Side-chain replacements in an antibody Fv directed at a bacterial 4Fe-4S ferredoxin-type domain-containing protein

Target sequence: MKKLTIDETYCKGCGLCVDACPKGLLALCEEINRLGFTPATISPENLEACVSCALCAQVCPDVAIRVAREVKEK

Starting Fv: VH: QVQLVQSGAEVRKPGASVKVSCKASGDTFSNLNLSWVRQAPGQGLEWMGSIVPRLGVPAYAQKFQGRVTITADESTSTAYMELSSLRSEDTAIYYCARLEHWERAFDSWGKGTLVTVSS VL: DIQMTQSPSTLSASIGDRVTITCRASEGIGSNLAWYQQKPGKAPKLLIYKASKLQSGAPSRFSGSGSGTDFTLTISSLQPDDFATYYCQQGYRHPYTFGGGTKLEIK

Backbone model:
């Protein structure tokens, strides 16, 4: 399971998770999706820097963010 | 509306530290995104970092990492910014401001706290 | 970090003029741009957010446009109260950054 997953089908782009990340790893998508929102996103590079603190998931009103520790045994 | 009341002007010598306060009212303190933005005399605006009190973990601009500490005290609805190892170029007005998450913008500002660093 | 470049740095204009100020981001920021007005000795005041949305209480003569990297603040008919310094700001990602400012002076 990835350290951080954002479900774009639920995310309305409120920006709370962008604000919450102490490492500043999240951004909003530049372009509006088919639902009229700009969901949160994380680049592959920034995902590598994620420490799985889950602050972003804690603030998400859309319950669109899942956080897990990366499992390397697989 | 969110109102932000800042502590008074400070004078410090180089190498010292300063701690500025920002008392918030008009909304639930725990949920605010409170940022610190400074402005040197005759200069533009520079974001230093922020905190959301209920999360308790600040975010810092890399330029200030290691010198700035941002904290929040929920019992007094007050955020603090402490800047250490002061230099003359740290002379500035230090604003606290609330970032409104949908707007992605600072819609409420304190009046600012002048910090003067002189030898 | 996303650099915000404003132009012009200083602009002279007369009451009644239509004024345009530009802001360019070093990378795409969508519509996550705000405009602020600041008068000497005062805190900045939010005028426009999300590139084009007028903040409550701001005069309707202010408008904003643009997306991606290029943004414009327009004052349709300059009033005496509008002589101030204007800043753009990106709210796309940390660190939030501001343009260098445009000082609007009376001609």
């Amino acid at each position: 399971m990835k350290k951080l997953t954002i479900d774009e089908t639920y995310c309305k782009g409120c920006g709370l998770c962008v604000d919450a990340c102490p490492k500043g790893l999240l951004a909003l998508c530049e372009e509006i999706n088919r639902l009229g929102f700009t969901p949160a996103t994380i680049s592959p590079e920034n995902l590598e820097a994620c420490v799985s603190c889950a602050l972003c998931a804690q603030v998400c009103p859309d319950v669109a963010i899942r956080v897990a520790r990366e499992v390397k045994e697989k | 509306q969110v109102q932000l009341v800042q502590s008074g002007a400070e004078v410090r010598k180089p190498g010292a530290s300063v701690k500025v306060s920002c008392k918030a009212s008009g909304d639930t303190f725990s949920n605010l995104n409170l940022s610190w933005v400074r402005q040197a005399p005759g200069q533009g605006l520079e974001w230093m970092g922020s905190i959301v009190p209920r999360l308790g973990v600040p975010a810092y601009a890399q330029k200030f990492q290691g010198r700035v500490t941002i904290t929040a005290d929920e019992s007094t609805s007050t955020a603090y910014m402490e800047l250490s190892s002061l230099r003359s170029e740290d002379t500035a007005i230090y604003y606290c401001a609330r970032l409104e998450h949908w707007e992605r913008a600072f819609d409420s500002w304190g009046k600012g706290t002048l910090v003067t660093v002189s030898s | 970090d996303i650099q915000m470049t404003q132009s012009p740095s200083t602009l002279s204009a007369s009451i009644g003029d239509r004024v345009t100020i530009t802001c360019r981001a070093s990378e795409g920021i969508g519509s996550n741009l705000a405009w602020y007005q600041q008068k000497p000795g005062k805190a900045p005041k939010l005028l426009i957010y999300k590139a084009s949305k007028l903040q409550s209480g701001a005069p309707s003569r202010f408008s904003g446009s643009g997306s991606g990297t290029d943004f414009t603040l327009t004052i349709s008919s300059l009033q005496p109260d509008d002589f101030a310094t204007y800043y753009c700001q990106q709210g796309y990602r940390h660190p939030y950054t501001f343009g260098g400012g445009t000082k609007l002076e009376i001609k």

The site comprised target loop residues 12–15, 21, 22, 24, 27–30, 32 and 38, together with helical residues 16, 18–20, 55, 58 and 59. In the starting design, heavy Asn33, heavy Arg104, light His94 and light Tyr96 converged on target Asp19. Heavy CDR2 covered a largely nonpolar patch around target Ala20, Pro22, Leu55 and Val59, heavy CDR3 lay along target residues 12–16, and light Tyr92 rested on target Ala27, Leu28 and Glu30.

Each chain is numbered sequentially, without an antibody numbering scheme. All structures and outcomes here were computed, and none was measured. Each step was applied to the running best and compared with it.

In step 1, binding with heavy R104N was predicted to worsen sharply. Heavy Arg104, in CDR3, had formed a salt bridge with target Asp19 and a hydrogen bond to the backbone of target Gly15. With asparagine, the complex could not be modelled reliably. A short, neutral side chain probably lacked the reach and charge to serve both partners, and arginine was retained.

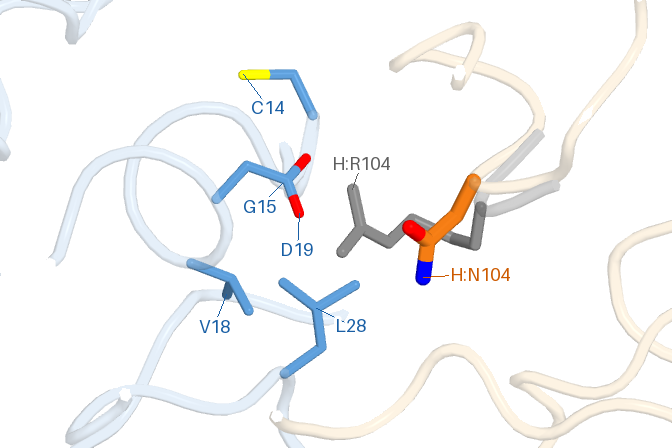
Heavy R104N near target Gly15 and Asp19, with the old side chain in gray, the new one in orange and target residues in blue. Only one of the repeated predictions is pictured each time, with dashes for its possible hydrogen bonds; only those that persist from model to model count as bonds in the text.

In step 2, the binder with heavy L55I + heavy P58R + light G28R was predicted to fall far below the running best and was discarded. Heavy Leu55 had sat against target Ala20, Leu55, Gln58 and Val59, whereas heavy Pro58 and light Gly28 had only grazed target Pro22 and Glu30, respectively. No dependable binding geometry emerged. Altered branching or the loss of a rigid proline may have disturbed heavy CDR2, but the replacements were not separated.

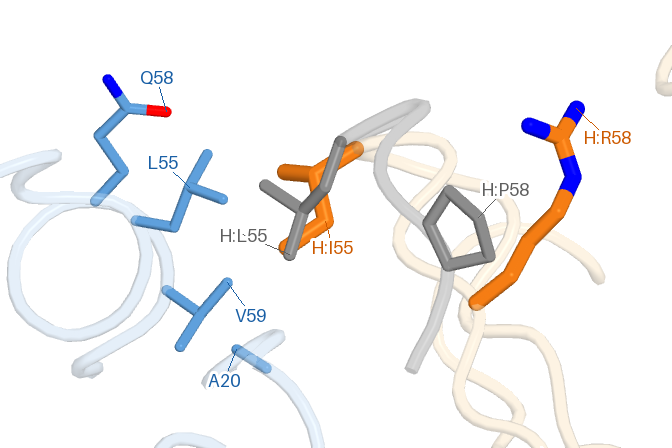
Heavy L55I + heavy P58R near target Ala20, Leu55, Gln58 and Val59.

For step 3, heavy R54A + heavy V57A + light G30P, the computed result was a large deterioration, and the set was dropped. Heavy Val57 had covered target Pro22 and Leu55, while heavy Arg54 and light Gly30 had been marginal contacts. The placement of this variant was uncertain. Alanine would cover less of the nonpolar patch, and proline would restrict light CDR1 and remove a backbone NH, so either could have contributed.

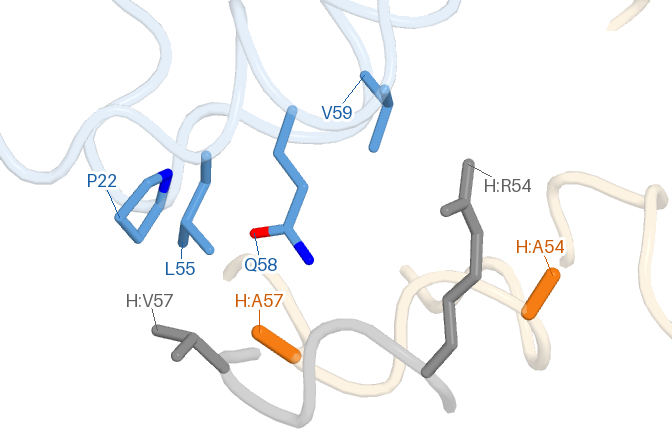
Heavy V57A + heavy R54A near target Pro22, Leu55, Gln58 and Val59.

In step 4, modelled binding with heavy V52I improved. Valine at this CDR2 position had made no consistent contact, but isoleucine reached target Asp19 and Ala20. The extra carbon apparently filled a gap beside the helix while preserving the branched, nonpolar character of the side chain. This design became the running best.

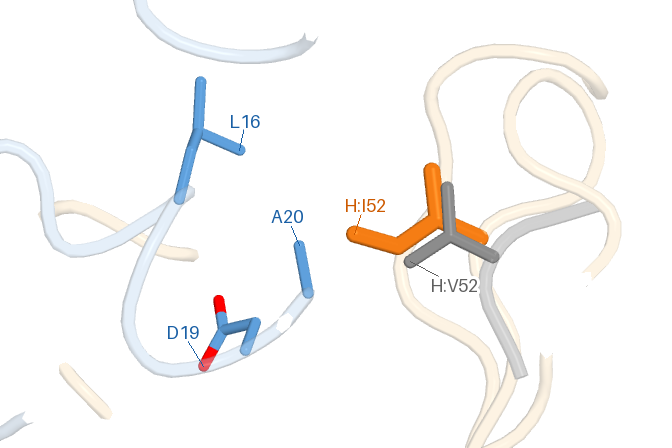
Heavy V52I near target Leu16, Asp19 and Ala20.

In step 5, the binder with heavy A59M + heavy H101F + light Y96F was predicted to underperform the running best and was not kept. Heavy Met59 added contact with target Asp19 to that with Pro22, and heavy Phe101 lay on target Cys14 and Leu16 as histidine had. Light Phe96, lacking the hydroxyl, lost the hydrogen bond to target Asp19. Heavy Asn33 also lost its hydrogen bond and packing there, and light His94 left target Gly24. Depriving a partly covered carboxylate of donors was a plausible cost.

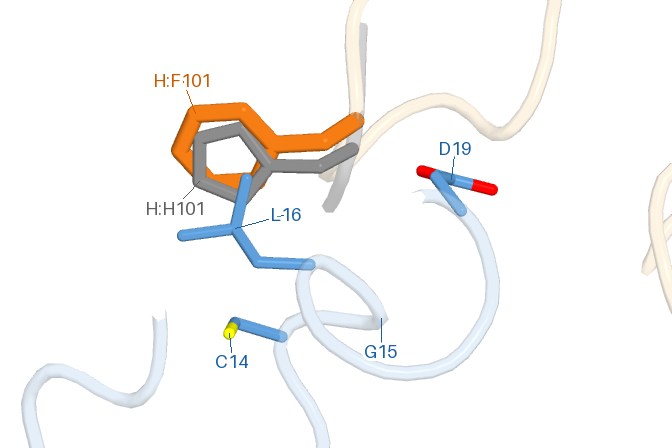
Heavy H101F near target Cys14, Gly15, Leu16 and Asp19.

For step 6, heavy L55Y + light S31N + light Y92S, the prediction was improved binding, and all three were carried forward. Light Asn31 reached target Ile32, where serine had made no steady contact. Light Ser92 gave up the tyrosine's packing on target Ala27 and Glu30 but bonded to target Leu28 through the main chain. Heavy Tyr55 kept only target Leu55 and Val59, and some other heavy-chain packing was lost.

New hydrogen bonds joined the backbones of light Gly30 and target Glu30, and heavy Arg104 to the backbone of target Cys14, although light Glu27 came near the like-charged target Glu30. Closer seating of light CDR1 may have outweighed the losses, but no single replacement could be credited.

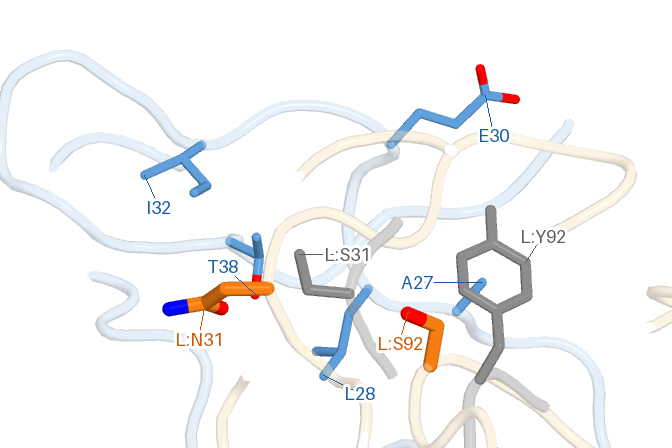
Light Y92S + light S31N near target Ala27, Leu28, Glu30, Ile32 and Thr38.

In step 7, binding with light Y96K was computed to worsen, so tyrosine stayed. Lysine turned the hydrogen bond with target Asp19 into a salt bridge. However, heavy Ile52 lost contact with that aspartate, and light His94 shifted from target Val18 and Asp19 to Gly24. The ring may have supported the surrounding packing, and a second positive charge probably added little where heavy Arg104 already paired with the acid.

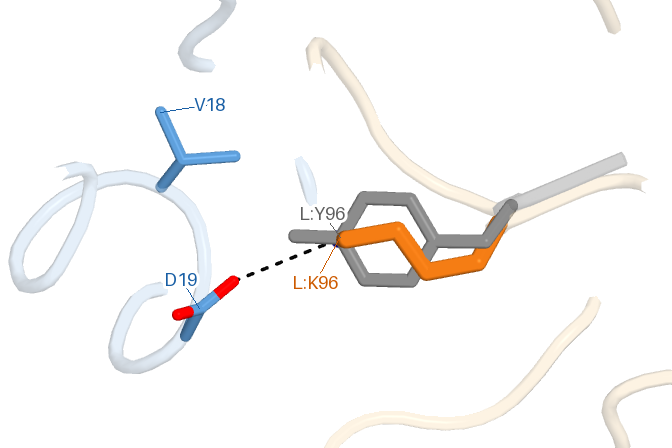
Light Y96K near target Val18 and Asp19.

In step 8, the binder with heavy N33R + heavy V57I + light S92Q was predicted to underperform the running best by a wide margin and was rejected. The original residues had hydrogen-bonded to target Asp19, covered target Pro22 and Leu55, and bonded to the target Leu28 backbone, respectively. No trustworthy model of the new complex was obtained. Arginine may have overcrowded the surroundings of target Asp19, although this was not tested alone.

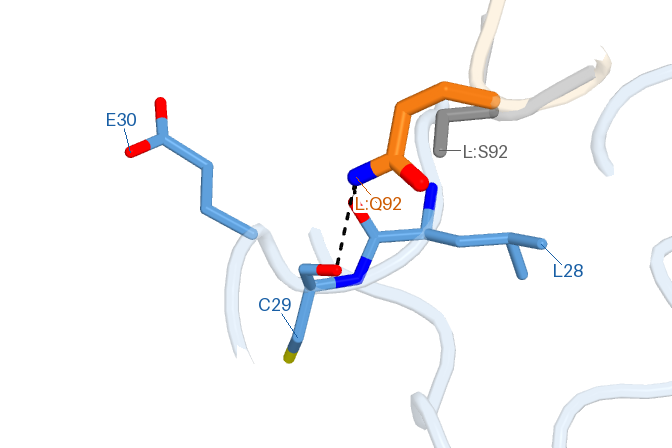
Light S92Q near target Leu28, Cys29 and Glu30.

For step 9, heavy A59F + light G28N + light N31I, the computed outcome was a steep decline, and none was retained. Heavy Phe59 lay on target Lys23 and Gly24, whereas alanine had brushed Cys21 and Pro22. Light Asn28 made no stable contact, and light Ile31 left target Ile32 and only skimmed Thr38. The hydrogen bonds from light Gly30 to target Glu30 and from heavy Arg104 to target Cys14 disappeared, suggesting that the seating gained in step 6 had been undone.

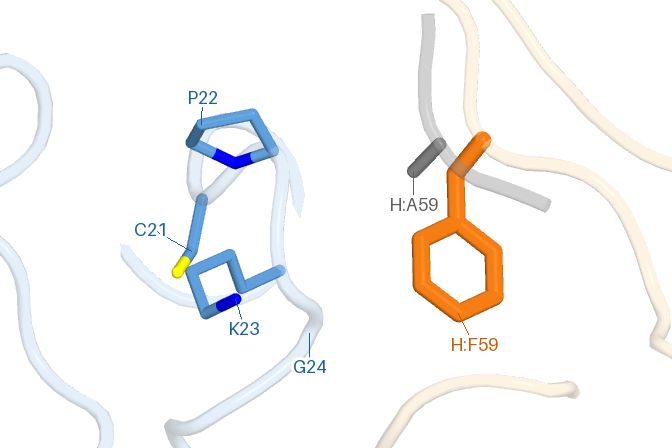
Heavy A59F near target Cys21, Pro22, Lys23 and Gly24.

In step 10, predicted binding with heavy Y55F held, leaving the running best unchanged. Phenylalanine touched target Ala20 and Val59 instead of Leu55 and Val59, and light His94 gained a hydrogen bond to target Asp19. The tyrosine hydroxyl thus appeared dispensable on this nonpolar patch.

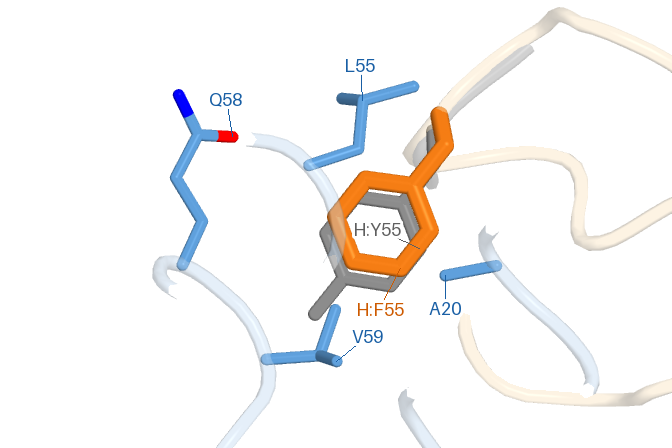
Heavy Y55F near target Ala20, Leu55, Gln58 and Val59.

In step 11, the binder with heavy V57I roughly matched the running best in the prediction and was not adopted. Isoleucine kept contact with target Pro22 but lost target Leu55, so the extra carbon brought no evident benefit. Its tolerance here suggested that the decline in step 8 involved the other replacements.

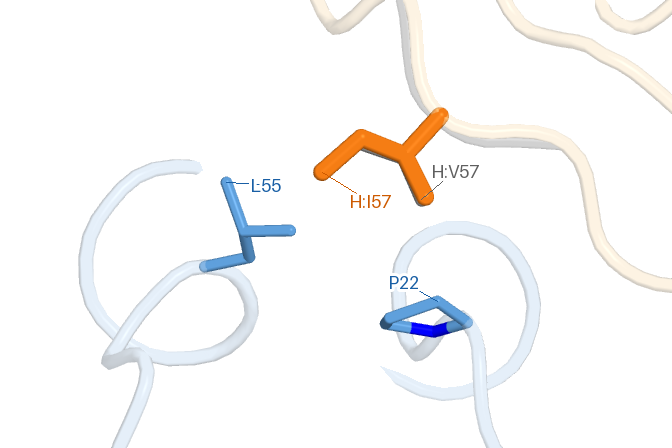
Heavy V57I near target Pro22 and Leu55.

For step 12, heavy Y55L + light S92R + light R93A, modelled binding improved, giving a new running best. Light Arg92 kept the main-chain bond to target Leu28, added another hydrogen bond to that backbone, packed against target Leu28 and Glu30, and formed a salt bridge with Glu30. Light Ala93 touched target Ala27 as arginine had. The restored heavy Leu55 regained target Ala20, and heavy Ala59 again met target Pro22. Moving the positive charge to a position facing the glutamate was a likely benefit, though it was not isolated from the recovered packing.

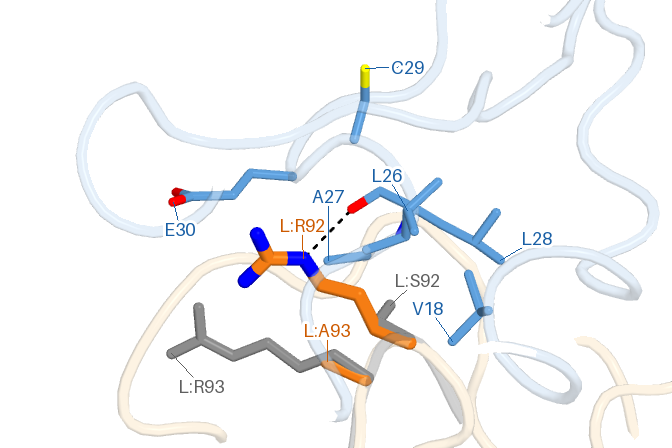
Light S92R + light R93A near target Ala27, Leu28, Cys29 and Glu30.

In step 13, binding with heavy R54Y + light G91M + light R92W was predicted to worsen greatly, and the set was abandoned. Heavy Tyr54 and light Met91 remained marginal contacts. Light Trp92 covered target Ala27, Leu28 and Glu30 and bonded to the backbone of Leu28 and Cys29, but the salt bridge was gone. Packing also lapsed between heavy Ala59 and target Pro22, heavy Arg104 and target Leu28, and light His94 and target Val18. Both the lost charge pair and the added bulk may have mattered.

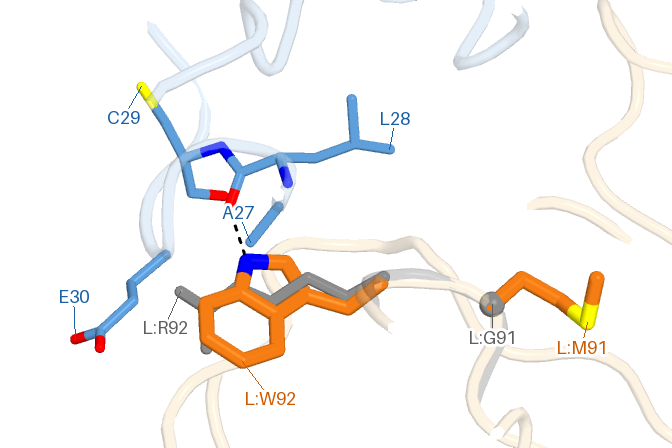
Light R92W + light G91M near target Ala27, Leu28, Cys29 and Glu30.

In step 14, the binder with heavy N33L + heavy A59W + heavy R104K was computed to underperform the running best and was set aside. Heavy Leu33 touched target Asp19 without the former hydrogen bond, while light His94 gained one to that residue. Heavy Trp59 spread over target Pro22 and Gly24. Heavy Lys104 preserved the salt bridge, but its backbone partner was target Gly15 instead of Cys14. With most contacts preserved, the cause of the decline was unclear.

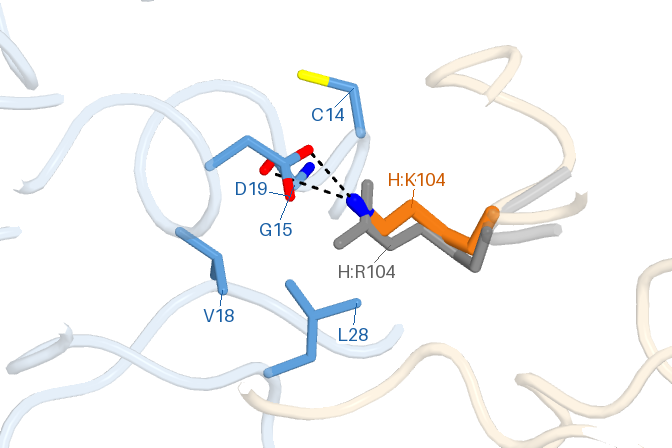
Heavy R104K near target Cys14, Gly15, Asp19 and Leu28.

For step 15, heavy V57L + heavy H101N + light H94Y, predicted binding deteriorated, and the running best stood. Light Tyr94 added hydrogen bonds to the side chain and backbone of target Asp19, but heavy Leu57 lost target Leu55 and heavy Asn101 lost target Cys14. The new bonds may not have offset the reduced packing, although losing target Leu55 had been tolerated in step 11.

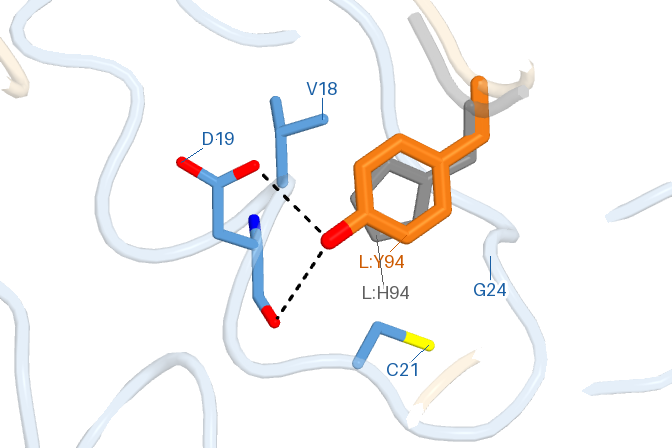
Light H94Y near target Val18, Asp19, Cys21 and Gly24.

In step 16, modelled binding with heavy N33V improved, and valine was carried forward. This CDR1 residue still packed against target Asp19 but no longer hydrogen-bonded to it, and light His94 gained a bond to the backbone of target Val18. With heavy Arg104 and light Tyr96 already serving the carboxylate, compact shape may have mattered more than another donor. Leucine and arginine at this position had appeared only in combinations, so a size limit remained tentative.

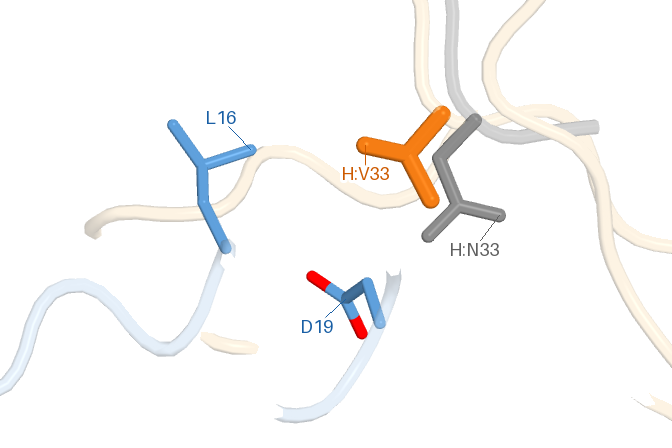
Heavy N33V near target Leu16 and Asp19.

In step 17, the binder with light G28R was predicted to match the running best approximately, and glycine was kept. Arginine replaced a glancing contact with packing on target Glu30 and Glu31 and a salt bridge to Glu31. Such a peripheral ion pair may gain little in competition with water. The result also pointed toward the heavy-chain replacements as the problem in step 2, albeit in a different background.

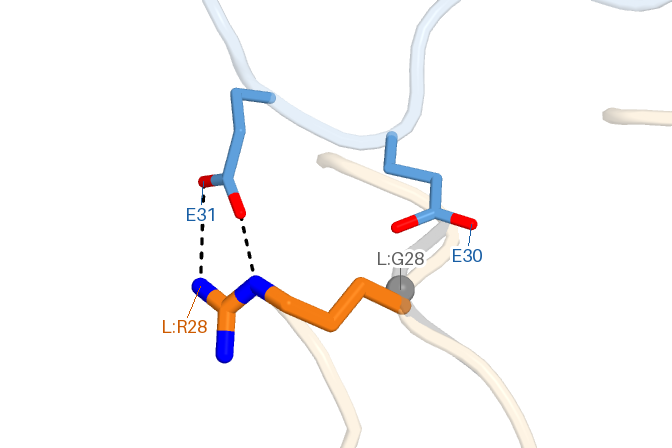
Light G28R near target Glu30 and Glu31.

The best design overall was that of step 16, which differed from the start by heavy N33V + heavy V52I + light S31N + light Y92R + light R93A. Its interface was modelled with confidence, and its predicted binding was far better than that of the starting Fv.

Final Fv: VH: QVQLVQSGAEVRKPGASVKVSCKASGDTFSNLVLSWVRQAPGQGLEWMGSIIPRLGVPAYAQKFQGRVTITADESTSTAYMELSSLRSEDTAIYYCARLEHWERAFDSWGKGTLVTVSS VL: DIQMTQSPSTLSASIGDRVTITCRASEGIGNNLAWYQQKPGKAPKLLIYKASKLQSGAPSRFSGSGSGTDFTLTISSLQPDDFATYYCQQGRAHPYTFGGGTKLEIK

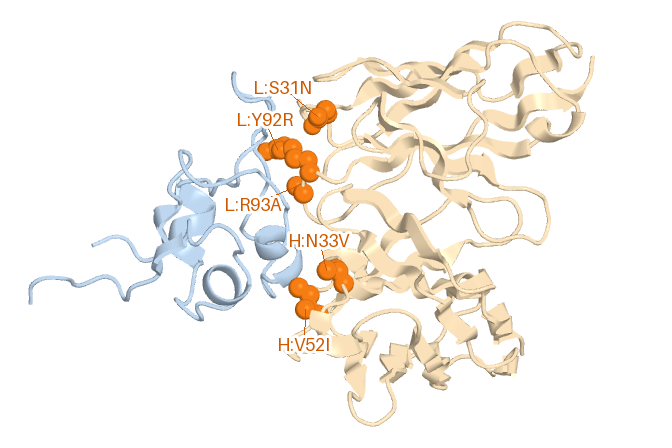
The final complex, with the target in pale blue, the binder in pale orange and side chains differing from the start as orange spheres.

Taken together, the predictions favored an interface centered on target Asp19, with arginine at heavy 104 for charge and backbone bonding, tyrosine at light 96 as a neutral donor, and compact nonpolar residues at heavy 33 and 52. These positions had the firmest support, from single replacements. On the patch around target Pro22, Leu55 and Val59, the favored design used leucine, valine and alanine at heavy 55, 57 and 59, while heavy His101 and Trp102 covered the region around target Cys14. Along target residues 28–32, it used arginine at light 92 to engage both the backbone and Glu30, with light Gly30 and Asn31 lying close against the loop.

The predictions disfavored asparagine at heavy 104 and lysine at light 96. On the weaker evidence of combined replacements, they also disfavored bulky residues at heavy 59, proline at light 30 and tryptophan at light 92. An added salt bridge was not enough in itself, bringing no predicted gain when it lay at the rim or came at the expense of neighboring packing.